User: The target is an aminotransferase class I and II from Actinomycetes, and the binder is a 63-residue minibinder.

Target sequence: MHVSEQRARYADRRLALRAALEAHGFRIEHSEASLYLWATRDEPCWDTVAYLAERGILVAPGDFYGPAGASFVRVAFTATDERVAAAVKRLS

Starting design: SLREILAILERMLEEGDAIILLPLDLPFGDDDDDDDDDDDERDRRKLRRYIRFLRRRIAAAQQ

Here is the predicted structure of the unmutated complex.
Amino acid sequence: MHVSEQRARYADRRLALRAALEAHGFRIEHSEASLYLWATRDEPCWDTVAYLAERGILVAPGDFYGPAGASFVRVAFTATDERVAAAVKRLS
Amino acid sequence: SLREILAILERMLEEGDAIILLPLDLPFGDDDDDDDDDDDERDRRKLRRYIRFLRRRIAAAQQ
């Protein structure tokens, strides 16, 4: 498989996950290219963790990274494309 | 509540169907992974650590 084709599919999956989260009321304030989304639903981070966990998706509460993260979660992009696609499906 | 989250995570561990989107740097400690483990086994270890963390946090809140 050509590298540019693989990069395009990777980017498409990340965009789909971002869009799926936004459809569930998330606001994405930060994206570290290939690492994670820094996202909020304007509620305590553990409530957001619970919301996603009910849908079978586990993310990190932002309070792990300091008091500024109290209403944020980190959603890793370092998972495989298969895992990212599965998460999009659970949010659809 | 943390107890509700814990119950969900315990069910995830029993059923093995959780999608783990956790960053690499977590406060659960730095237990070394076996590089030979596949992604599913690595995810199950992260889930067990997360469950252990929640149990401790709930116990501490009751003191």

How does the binder sit?

Expert: It uses two helices and the loop between them. In that loop, I19 and L21 pair like a strand with the backbone of target G56, L58 and A76. The helices cover a hydrophobic patch around target W46, L58 and F64. Binder D40 and D43 form salt bridges with target R83, and binder R57 with target D63. All structures and binding effects here are computed, not measured.

User: How does L54M affect the bound state?

Expert: Its predicted stability is about the same. In the second helix, leucine and methionine both rest against target W46, so either flexible or branched hydrophobic cover seems to serve. The starting design remains the running best.

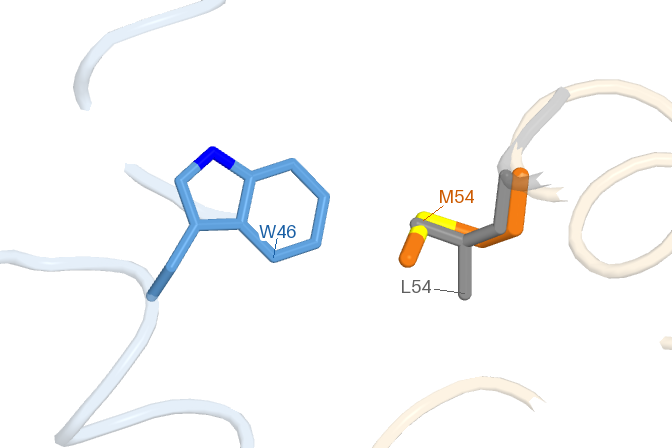
L54M beside target W46, with the old side chain gray, the new one orange and the target blue. Each close-up shows one of several predicted models, with close polar atoms joined by dashes; the text goes by what most predictions agree on, which may be fewer bonds.

User: Is D39S worth pursuing for binding?

Expert: Not for binding, which is predicted to be essentially unchanged. D39, in the second helix, only grazes target T80 and R83. Serine adds hydrogen bonds to R83, perhaps merely replacing bonds to water, and is not kept.

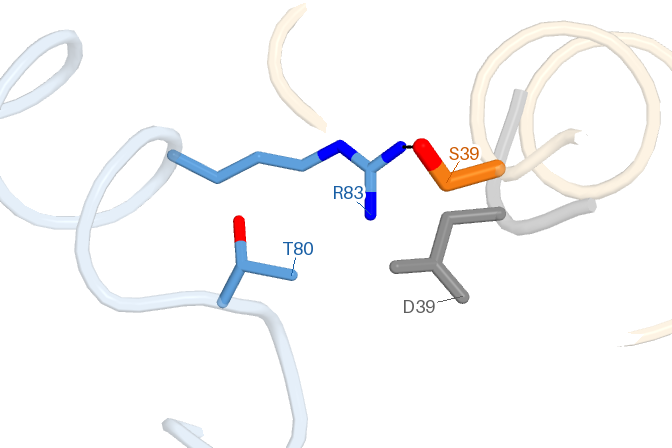
D39S with target T80 and R83.

User: Predict the effect of L9F on complex formation.

Expert: It is predicted to be largely unaffected, so L9 stays. This first-helix leucine touches target L58, and phenylalanine also reaches V49 and A53. Binder I8 loses target E54, however, which may offset the gain.

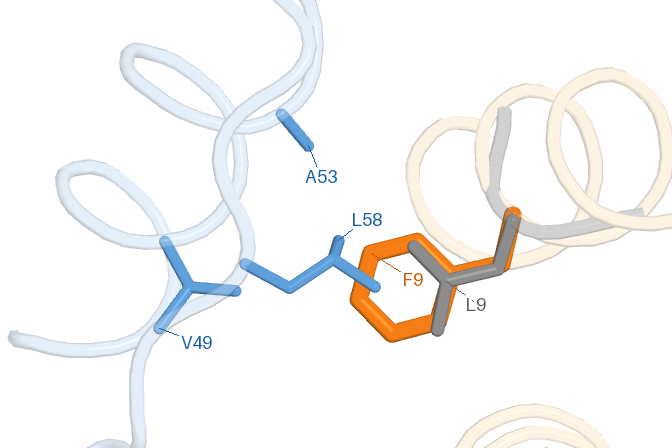
L9F with target V49, A53 and L58.

User: Where does I5V+Y50F land relative to the running best?

Expert: Above it in the predictions, making it the new running best. In the first helix, V5 keeps target W46 but loses A50. In the second, F50 gives up tyrosine's hydrogen bond to the target V59 backbone, retains W46 and L58, and adds P61 and F64. Binder A18 also gains a backbone hydrogen bond to target R83. A ring without a hydroxyl may settle better into this hydrophobic patch, though neither change is tested alone.

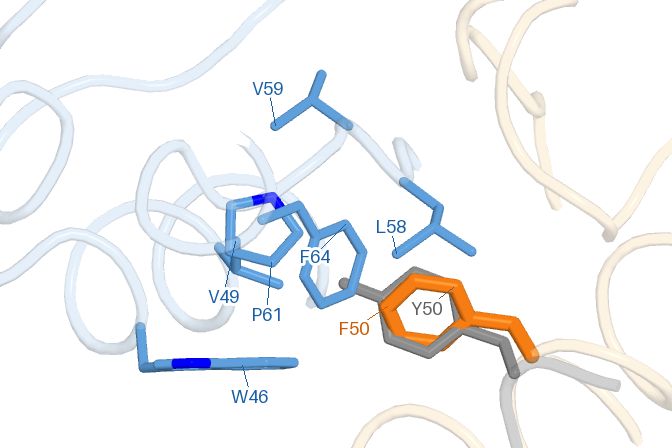
Y50F among target W46, L58, V59, P61 and F64.

User: Would L24K+F53W outcompete the running best for the target?

Expert: Plausibly not; they are modelled as evenly matched. In the loop, lysine loses leucine's contact with target T78. In the second helix, tryptophan keeps target F64 and adds W46. The effects may cancel or both be small, and neither change is kept.

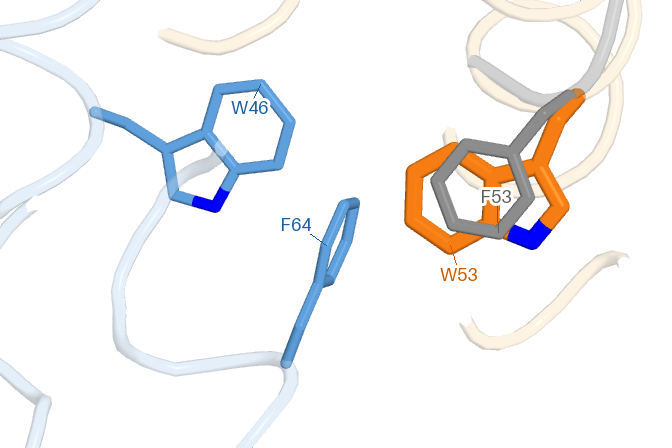
F53W with target W46 and F64.

User: How would you characterise the impact of L47Y on the bound state?

Expert: It is predicted to be destabilised, so L47 stays. This second-helix leucine only brushes target L58. Tyrosine presses against it, while binder I20 loses that contact and binder L24 loses target T78. The larger ring may crowd the loop.

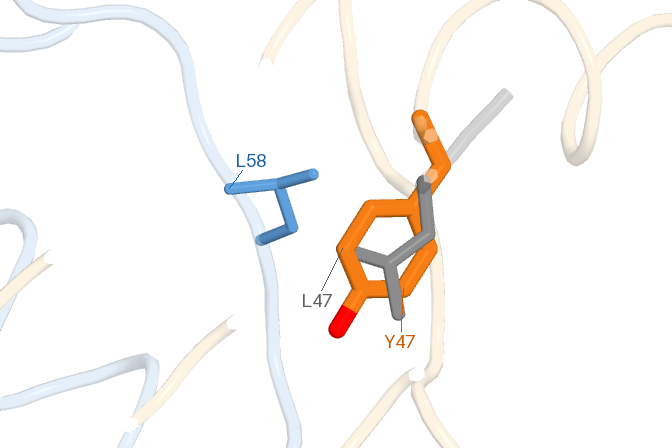
L47Y beside target L58.

User: Is L2V+L22F worth pursuing?

Expert: No, it is predicted to bind worse. V2, in the first helix, still meets target W46, and F22, in the loop, still meets target L58, V59 and A60, so these contacts explain little. Binder E4 now lies near target D47 and E54, where like charges may repel.

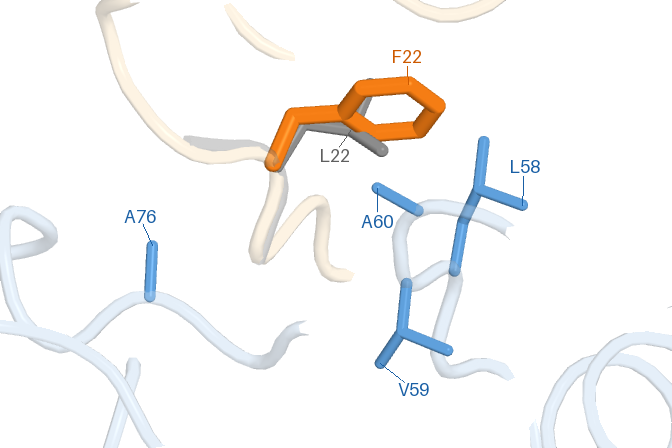
L22F with target L58, V59, A60 and A76.

User: What does L21V+D39K do to complex formation?

Expert: Complex formation is predicted to be disfavoured, and both changes are dropped. V21 preserves the loop's backbone pairing and its contact with target V75, but no longer reaches I57. K39 removes a negative charge near target E82, yet loses the hydrogen bond to T80 that aspartate makes in the running best. Either loss could matter.

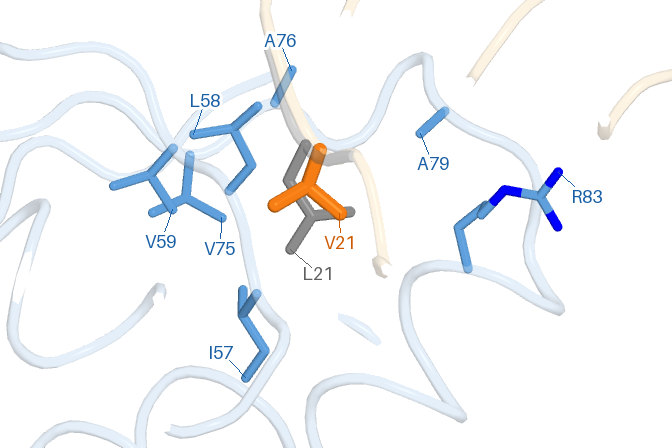
L21V with target I57, L58, V75 and A76.

User: Where does D33E land against the running best?

Expert: On par, by prediction. Neither acid makes lasting contact with the target from this loop position, so the extra length probably has nothing to act on. D33 stays.

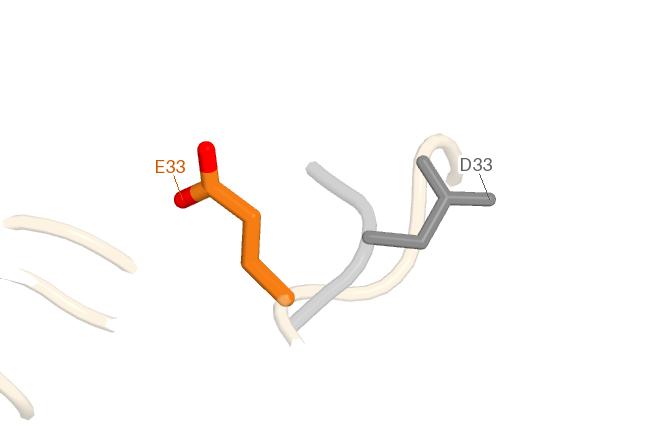
D33E, with no target residue near enough to draw.

User: Would I20M+L21E outcompete the running best?

Expert: No, it is expected to lose by a wide margin. In the loop, M20 leaves target L58. E21 forms a salt bridge with target R90 but loses V75 and the backbone bonds to L58 and A76. Binder I19 also loses its bond to target G56. A charge at a hydrophobic site may pull the strand out of register, though methionine could contribute.

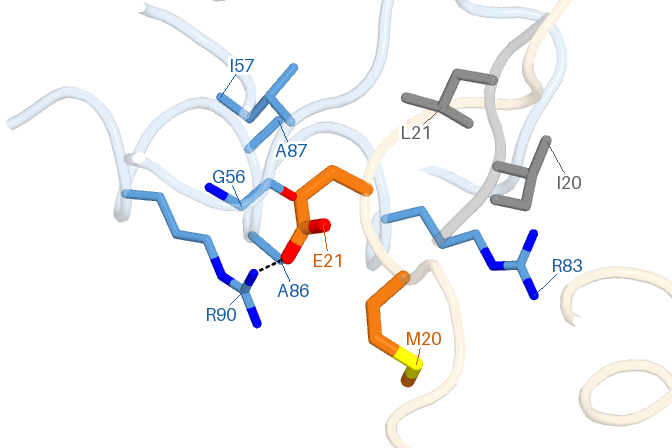
I20M+L21E near target I57, R83, A87 and R90, with the old binder laid onto the new pose.

User: How does F50W affect the bound state?

Expert: It is predicted to be strongly destabilised, so F50 stays. Tryptophan retains target W46, L58, P61 and F64 and adds A60, while binder A18 loses its bond to target R83. The contacts hardly explain so large a drop. The site may accommodate the single ring of phenylalanine or tyrosine but strain around a double one.

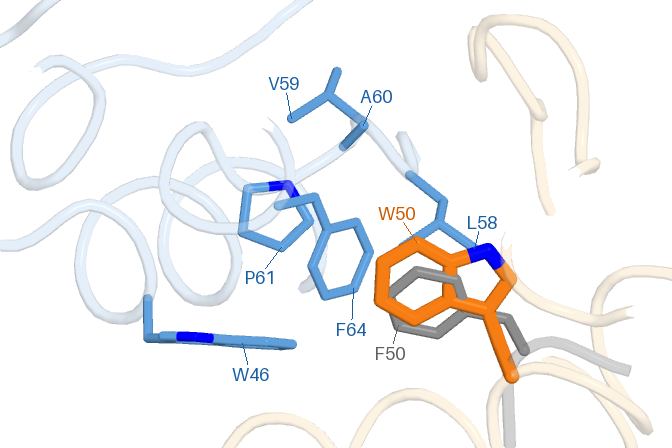
F50W among target W46, L58, A60, P61 and F64.

User: Is R3P worth pursuing for binding?

Expert: Not for binding; the prediction hardly moves, and R3 stays. Neither residue steadily touches the target. Proline often disrupts helices, but is probably tolerated this near the start of the first one.

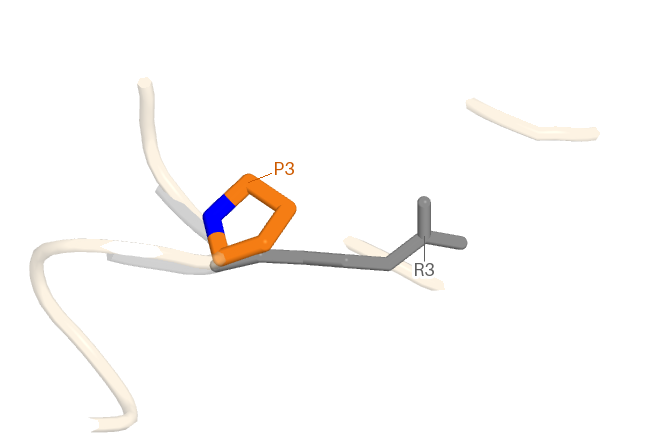
R3P, with no target residue close enough to show.

User: Predict the effect of I20V on complex formation.

Expert: It is predicted to be favoured, and I20V joins I5V+Y50F in the running best. Both loop residues lie against target L58, and binder L9 actually loses that contact, so the contacts do not explain the gain. Valine keeps the beta branching that suits a strand, and its smaller size may ease the fit.

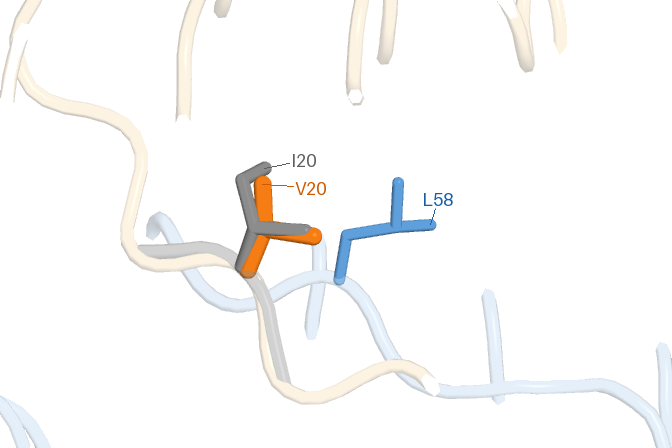
I20V beside target L58.

User: Where does D35E land relative to the running best?

Expert: Level with it in predicted binding. This loop position has no stable target contact with either acid, and the charge is conserved. D35 stays.

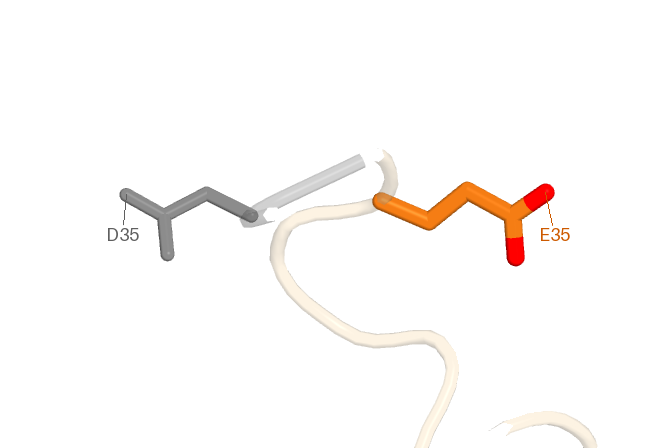
D35E, with the old binder laid onto the new pose and no target residue near enough to draw.

User: Would A18P+F53W outcompete the running best?

Expert: No, it is predicted to fall far behind. In the loop, P18 makes a backbone hydrogen bond to target R90 in place of alanine's to R83. W53 again adds target W46, while binder R57 loses its salt bridge to target D63. Since F53W is tolerated alongside L24K, proline is the likelier cause, but this pair cannot establish that.

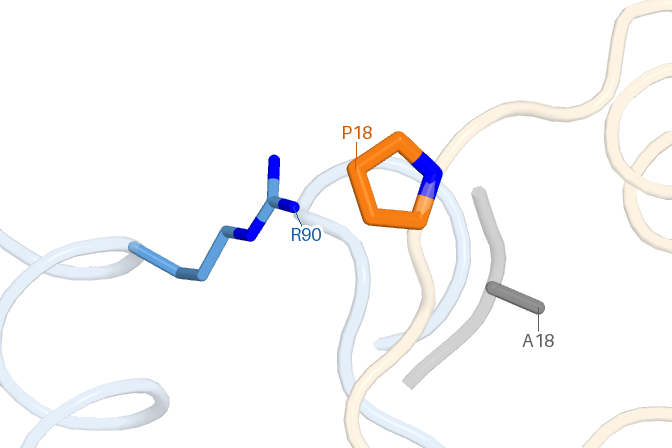
A18P near target R90, with the old binder laid onto the new pose.

User: How would you characterise the impact of D43A on the bound state?

Expert: The modelled bound state is less stable, so D43 stays. From the second helix, aspartate forms a salt bridge with target R83, which alanine scarcely reaches. Binder D17 also loses its salt bridge to target R90. The acid seems to help secure the binder along this positively charged target helix.

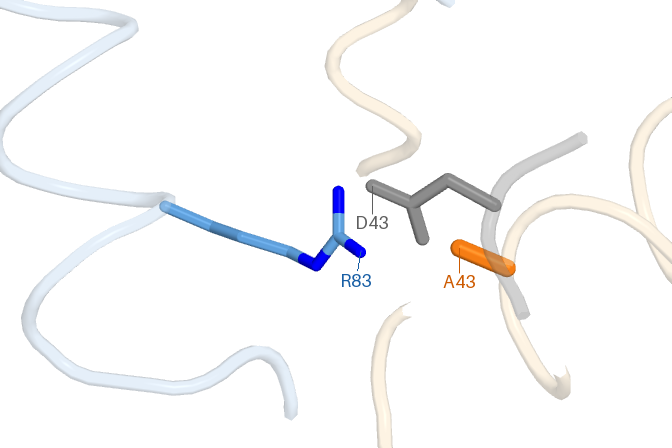
D43A beside target R83.

User: Is A18P+K46R worth pursuing?

Expert: No, it is predicted to bind far worse. Binder position 46, in the second helix, has no lasting target contact with either side chain. P18 loses the bond to target R83, and neighbouring binder D17 loses its hydrogen bond and salt bridge to target R90. Suspicion again falls on the loop.

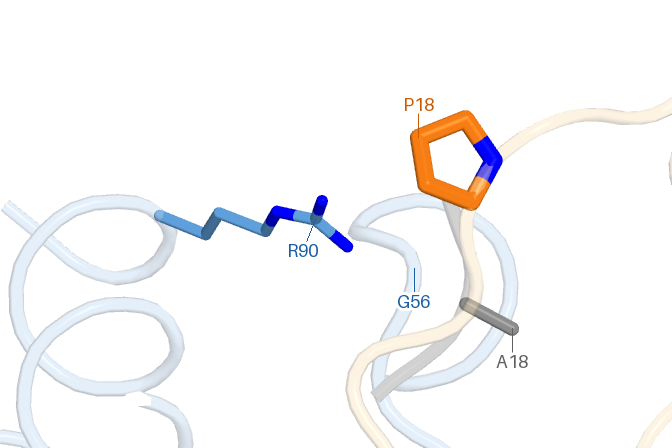
A18P with target G56 and R90.

User: What does L22E+K46N do to complex formation?

Expert: It is predicted to be strongly disfavoured, and neither change is kept. N46 stays clear of the target. E22 gains a salt bridge to target R74 and a hydrogen bond to the A76 backbone but loses L58, while binder P23 comes away from target A60, R74 and A76. The polar bonds probably cannot repay the lost packing and the cost of burying a charge, though L22E is not tested alone.

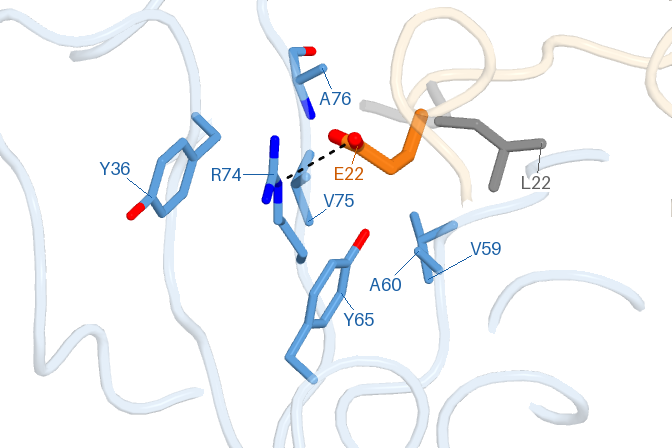
L22E with target V59, A60, R74 and A76.

User: Where does A18P alone land against the running best?

Expert: Far below it in the predictions, so proline is enough for a large loss and A18 stays. The pose shifts, the backbone bond moves from target R83 to R90, binder D17 loses its hold on R90, and binder M12 leaves target A53. L24K+F53W also loses the R83 bond with no net penalty, so proline's restricted backbone is a likelier cause than that bond alone.

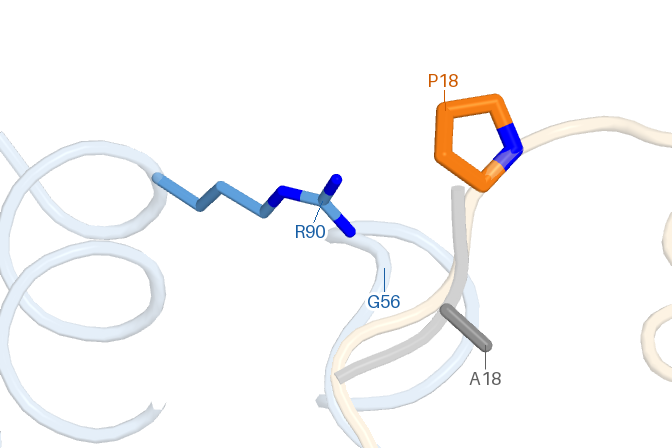
A18P beside target G56 and R90.

User: Which design is best overall?

Expert: The one carrying I5V+I20V+Y50F. It is predicted to bind far better than the start, and its interface is modelled with confidence.

Final design: SLREVLAILERMLEEGDAIVLLPLDLPFGDDDDDDDDDDDERDRRKLRRFIRFLRRRIAAAQQ

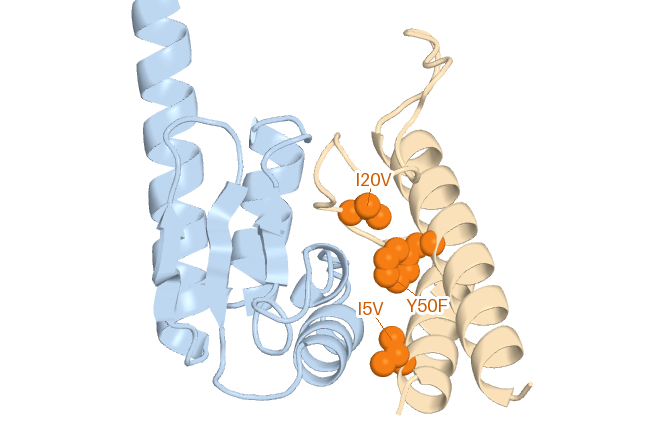
The final complex, with the target pale blue, the binder pale orange and side chains that differ from the start as orange spheres.

User: What does this target want from a binder?

Expert: The predictions favour a hydrophobic strand, binder I19, V20, L21 and L22, lying along target G56 to A60, with I19 and L21 supplying the backbone pairing. They prefer valine to isoleucine at binder position 20, and alanine strongly to proline at 18. Every design replacing binder L21 or L22 fares worse, especially with glutamate, though each carries a second change.

Over target W46, L58, P61 and F64, they favour phenylalanine at binder position 50, introduced together with valine at 5. Opposite target R83 they favour an acid at binder position 43, and the model also pairs binder D40 with R83, D17 with target R90 and R57 with target D63. Binder positions 3, 9, 33, 35, 39 and 54 tolerate the single changes tried.

The predictions argue against tryptophan at binder position 50, tyrosine at 47, proline just before the strand and charges within it, even when these bring new contacts.